Designing an antibody Fv against the bacterial sulfur carrier protein ThiS

Target, ThiS: MRVRYGQQEYEFAERMSVRKLLERLGVLPETVVVVRNEEIVTEDEMLDINDEVELIRVVSGGRAGV

Starting Fv, with heavy (H:) and light (L:) chains each numbered sequentially: VH: QVQLQESGPGLVKPSETLSLTCTVSGGSIRHFLYSWGWIRQPPGKGLEWIGSIRYLVGTEYNPSLKSRVTISVDTSKNQFSLKMNSMTAADTAVYYCARARLLLDGNELFLGNDHTAYWGQGTLVTVSS VL: QSALTQPPSVSGAPGQRVAISCTGSSANIGAGYDVHWYQQLPRTAPKLLIYGNDQRPSGVPDRFSGSQSGTSASLVITGLQPEDEADYFCQSFDSSLNSLVFGTGTKVTVL

All structures and effects on binding described here are predicted by computation, not measured.

1. Problem: H:F32 nestles against target V35, E38, I40 and I56, and its backbone hydrogen-bonds to that of E38. What does H:F32->N do? Solution: It is predicted to impair binding severely, so the starting design remains the template for further replacements. The model finds no reliable placement for the mutant, probably because a small polar amide cannot cover this largely hydrophobic patch.

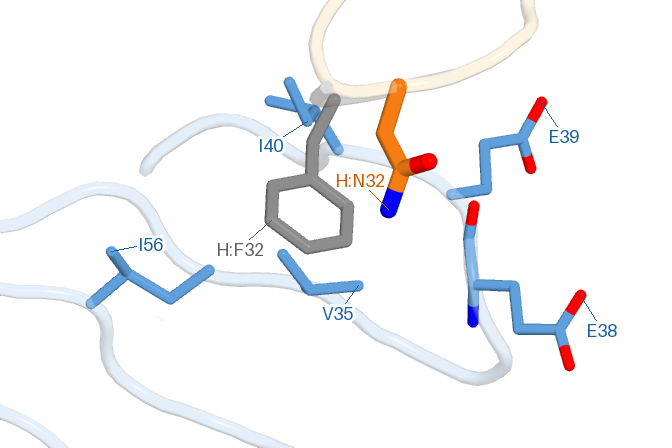
H:F32->N, with the old side chain in gray, the new one in orange, and target V35, E38, E39, I40 and I56 in blue. These views use one predicted model apiece and draw its polar contacts as dashes; the text goes by what most predictions agree on, which may be fewer bonds.

2. Problem: H:L56 rests on target I40, V41 and T42, while H:G112 has no steady contact. How does H:L56->G/H:G112->H fare? Solution: The modelled interface improves, and this mutant becomes the template. H:G56 only grazes I40 and T42, and H:H112 brushes target S60. H:Y55 now meets T42, while H:N107 leaves target G6. Removing the leucine may make room for H:Y55, but neither replacement can be credited alone.

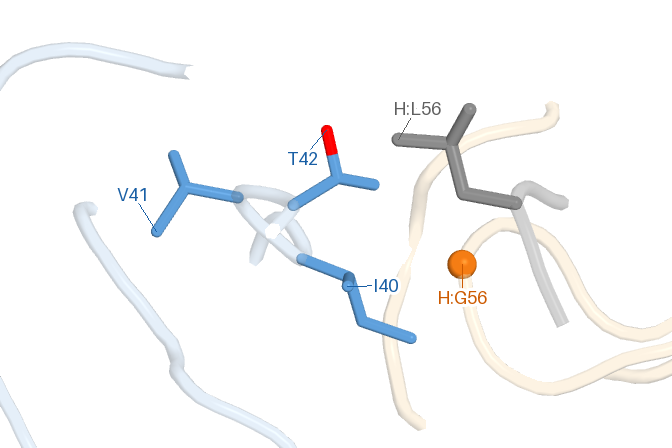
H:L56->G beside target I40, V41 and T42.

3. Problem: H:R30 touches target E39, hydrogen-bonds to I40 and forms a salt bridge with E45, while H:N107 pairs backbones with target R57. What follows from H:R30->Y/H:N107->K? Solution: The mutant is far less likely to bind, by the model. Both new residues make only glancing contacts, and H:S28, H:H31 and H:F32 lose interactions with target E38 or E39. Losing a positive charge beside these glutamates may contribute.

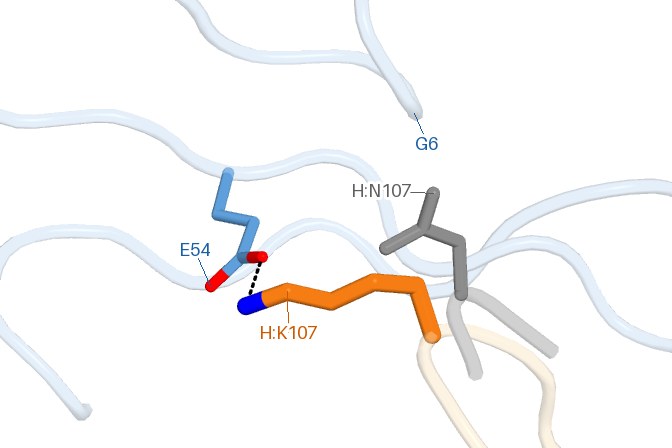
H:N107->K near target G6 and E54.

4. Problem: H:F32 covers the patch around target V35, and H:L111 lies against target V58 with a backbone hydrogen bond to V59. What about H:F32->I/H:L111->Y? Solution: The pair is predicted to be very harmful. No dependable complex emerges. Branched isoleucine may fit poorly where a flat ring sits, or tyrosine may crowd V58.

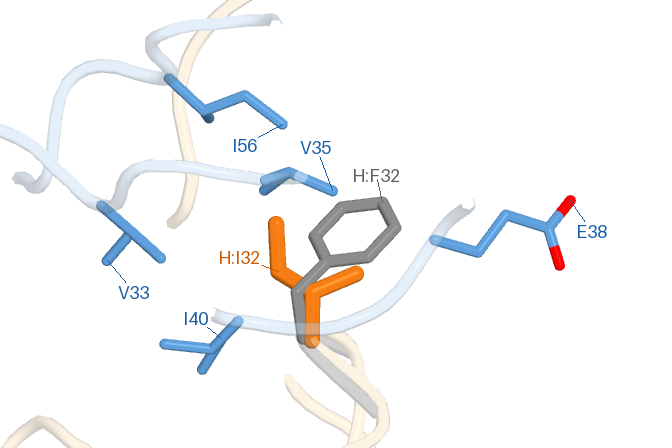
H:F32->I among target V33, V35, E38, I40 and I56.

5. Problem: H:G56 lies just within reach of target I40 and T42. How does H:G56->N compare? Solution: The modelled interface deteriorates, so the template keeps glycine. H:N56 settles against T42 and H:V57 against I40, gains that do not explain the result. Glycine's small size or backbone freedom may suit this loop.

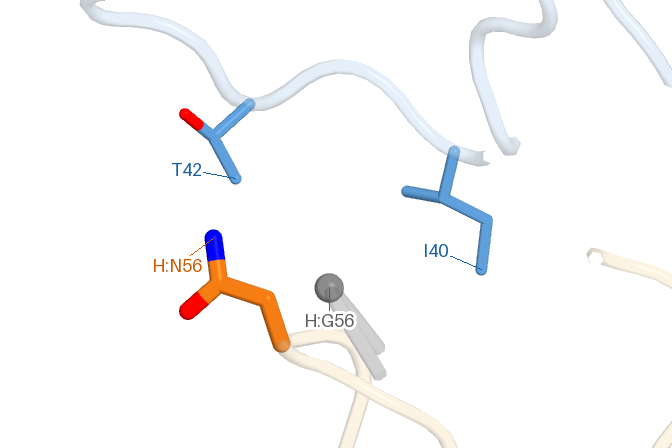
H:G56->N next to target I40 and T42.

6. Problem: H:F110, in CDR-H3, sits on target V59 and G62. What is the effect of H:F110->Y? Solution: The replacement is predicted to improve binding and joins the template. Tyrosine keeps both contacts and reaches target R63, while L:Y33 gains a hydrogen bond to the backbone of target S60. The ring presumably preserves the packing while the hydroxyl suits the more polar surroundings of R63.

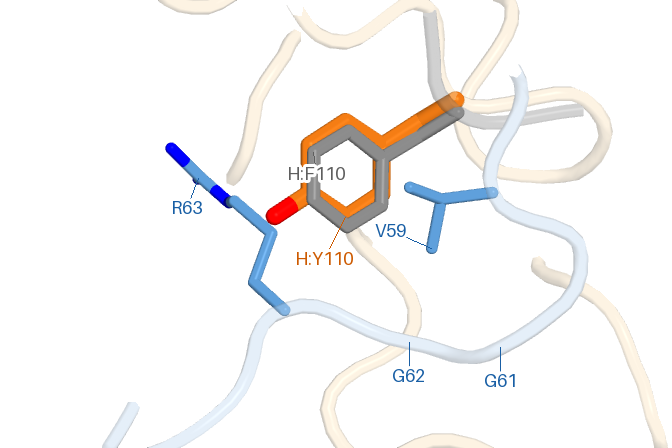
H:F110->Y with target V59, G61, G62 and R63.

7. Problem: In this template, H:R30 leans on target E39 and pairs backbones with I40. What happens with H:R30->D? Solution: By the model, binding becomes far less likely. The Fv has no convincing position on the target, plausibly because aspartate is repelled by the nearby glutamates.

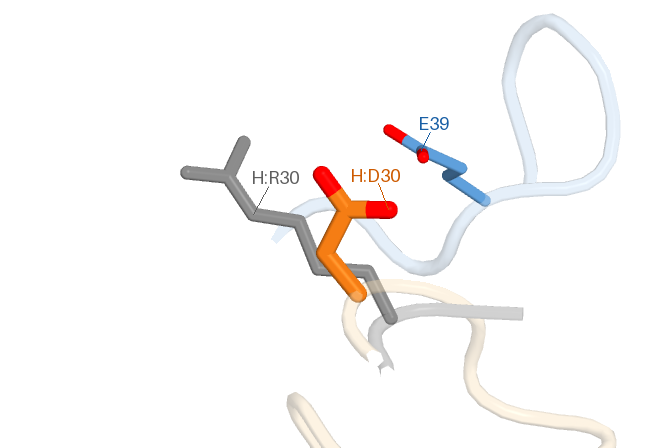
H:R30->D overlaid on the template's pose, near target E39.

8. Problem: H:H31 contacts target E38, while H:N107 touches target G6 and bonds to the backbone of R57. What does H:H31->K/H:N107->L bring? Solution: The modelled interface deteriorates sharply. H:K31 merely skims target E38 and E39, and H:L107 keeps G6 but loses the backbone bond. H:F32 trades packing on E38 for target V33, and H:H112 releases target S60. Added positive charge apparently cannot offset the disturbed contacts, though either replacement could be responsible.

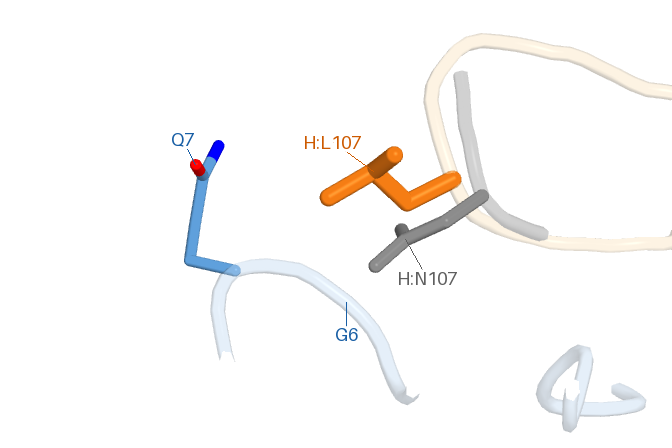
H:N107->L beside target G6 and Q7.

9. Problem: H:N113 lightly brushes target G61, G62 and R63. Does H:N113->H make a difference? Solution: It is predicted to be harmless but no help, and the template stands. Histidine hydrogen-bonds to the G61 backbone and presses against G62 and R63, but H:Y110 loses G62 and H:H112 loses target S60. The gains and losses seem to cancel.

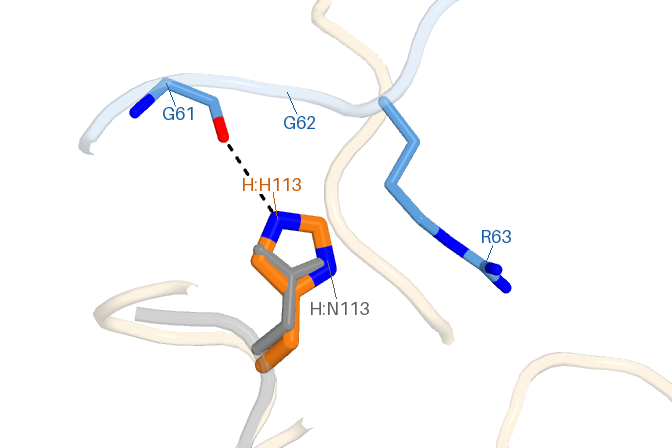
H:N113->H alongside target G61, G62 and R63.

10. Problem: H:L104 makes marginal contact with target I56. How does H:L104->Y turn out? Solution: The mutant is about as likely to bind, by the model, and is not kept. The ring lies against I56, but H:N107 loses its backbone bond to target R57 and H:Y110 leaves target G62. Closer packing here may cost fit elsewhere along CDR-H3.

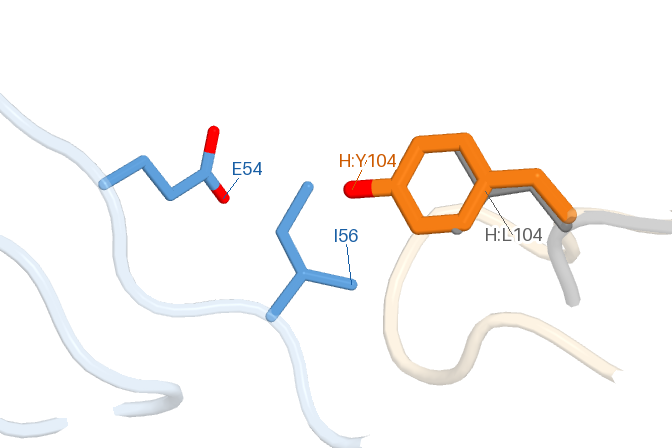
H:L104->Y near target E54 and I56.

11. Problem: H:G58 has no lasting target contact, whereas H:L111 touches target V58 and pairs backbones with V59. What comes of H:G58->I/H:L111->P? Solution: Together they are predicted to impair binding greatly. H:I58 finds no partner, and H:P111 keeps V58 but loses the V59 bond. H:H112 also lets go of target S60, and new contacts by H:R30, H:Y55 and H:E108 do not compensate. Proline's lack of a backbone NH is a likely factor, though the isoleucine may also hurt.

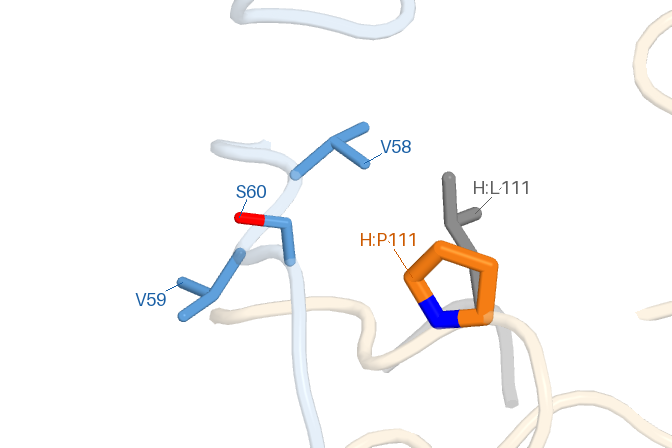
H:L111->P by target V58, V59 and S60.

12. Problem: H:F32 meets target V35, E38, I40 and I56, and H:Y110 spans target V59, G62 and R63. How does H:F32->L/H:Y110->K perform? Solution: This mutant is much less likely to bind, by the model. It cannot be placed with confidence. Both sites lose an aromatic ring, and lysine may repel R63, but the effects cannot be separated.

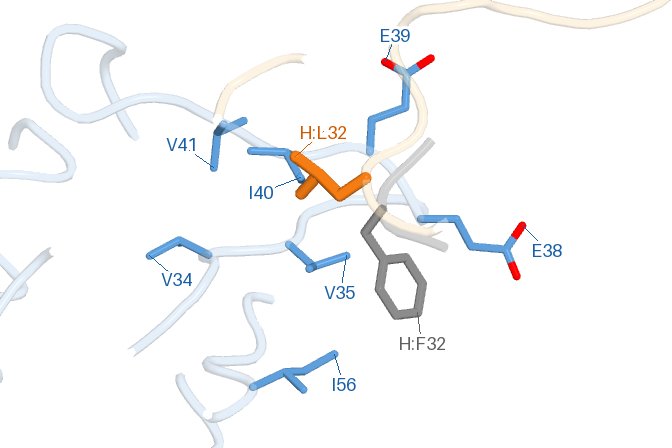
H:F32->L overlaid on the template's pose, among target residues including V35, E38, I40 and I56.

13. Problem: In CDR-H2, H:V57 grazes target V33 and I40, and H:G58 has no steady contact. What does H:V57->G/H:G58->I change? Solution: The modelled interface deteriorates badly. Neither new residue holds the target, H:Y110 loses target G62, and H:H112 and L:Y33 lose their hydrogen bonds to target S60. Local contacts hardly explain so large an effect; an altered loop shape may shift the whole Fv.

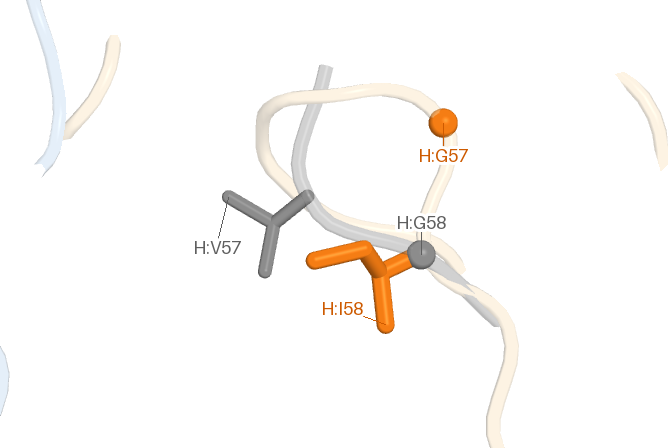
H:V57->G/H:G58->I, with the template overlaid on the mutant's pose and no target residue close enough to draw.

14. Problem: H:D114, in CDR-H3, makes no regular contact with the target. What results from H:D114->A? Solution: Predicted binding is essentially unchanged, and the template keeps aspartate. Alanine makes no steady contact either, suggesting that this charge matters little to the interface.

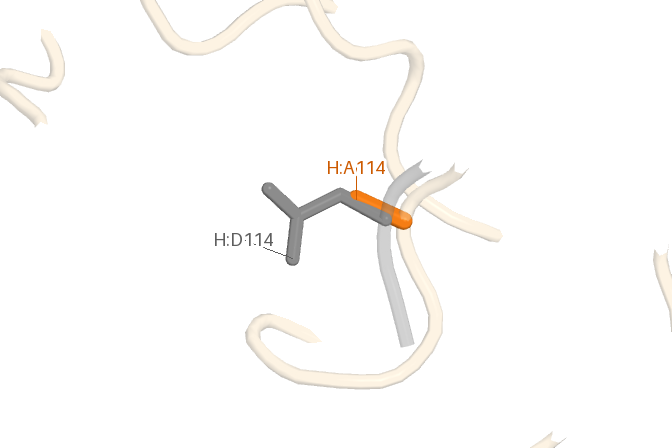
H:D114->A, with no target residue near enough to show.

15. Problem: H:Y55 rests against target I40 and T42, and H:L109 forms backbone hydrogen bonds with target R57 and V59. Where does H:Y55->W/H:L109->R lead? Solution: The combination is predicted to be highly harmful. The model yields no trustworthy arrangement of the complex. Tryptophan may be too bulky, or arginine may be unwelcome near positively charged R57.

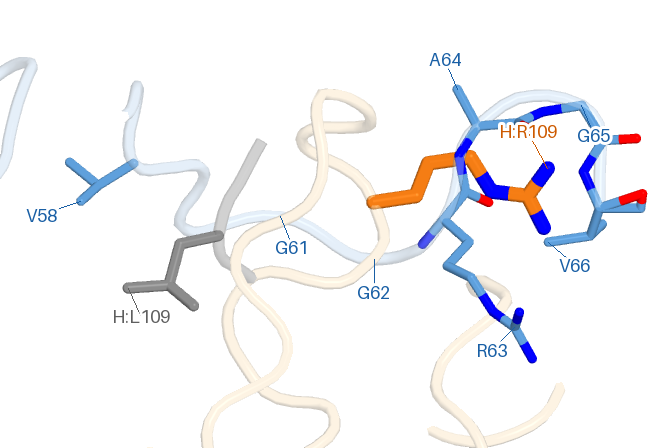
H:L109->R overlaid on the template's pose, near target V58 and G61 through V66.

The best design overall is mutant 6, carrying H:L56->G/H:F110->Y/H:G112->H. By the model, it is far more likely to bind than the starting Fv, and its interface is predicted with confidence.

Final sequence: VH: QVQLQESGPGLVKPSETLSLTCTVSGGSIRHFLYSWGWIRQPPGKGLEWIGSIRYGVGTEYNPSLKSRVTISVDTSKNQFSLKMNSMTAADTAVYYCARARLLLDGNELYLHNDHTAYWGQGTLVTVSS VL: QSALTQPPSVSGAPGQRVAISCTGSSANIGAGYDVHWYQQLPRTAPKLLIYGNDQRPSGVPDRFSGSQSGTSASLVITGLQPEDEADYFCQSFDSSLNSLVFGTGTKVTVL

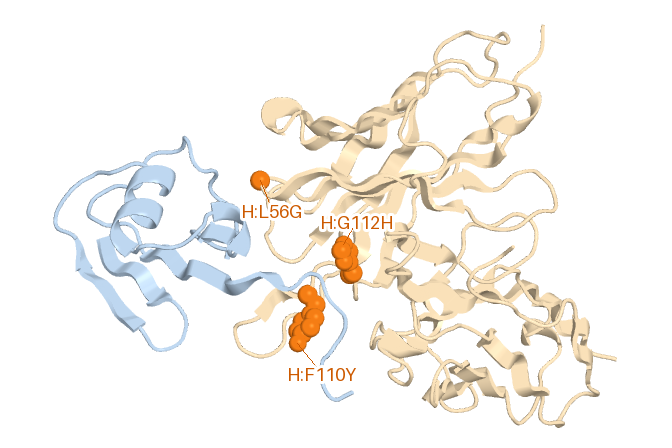
The final complex, with the target in pale blue, the binder in pale orange and side chains that differ from the start as orange spheres.

The predictions favor a binder that holds two regions of ThiS. At the first, phenylalanine at H:32 covers hydrophobic target V35, I40 and I56, while H:S28, positively charged H:R30 and H:H31 meet the acidic E38 and E39. H:Y55 lies on target I40 and T42, with glycine preferred beside it at H:56.

At the second, H:N107, H:L109 and H:L111 pair backbones with the target strand at R57 and V59, and the hydrophobic side chain of H:L111 covers V58. Acidic H:E108 and L:D34 form salt bridges with target R57 and R63, respectively. Tyrosine is favored over phenylalanine at H:110, and H:H112 and L:Y33 hydrogen-bond to the backbone of target S60.

The predictions argue against a small polar residue at H:32 or an acid at H:30. Less certainly, since the evidence comes from paired replacements, they also disfavor aliphatic residues at H:32, isoleucine at H:58, positive charges at H:109 or H:110, and changes that break the backbone pairing, such as proline at H:111.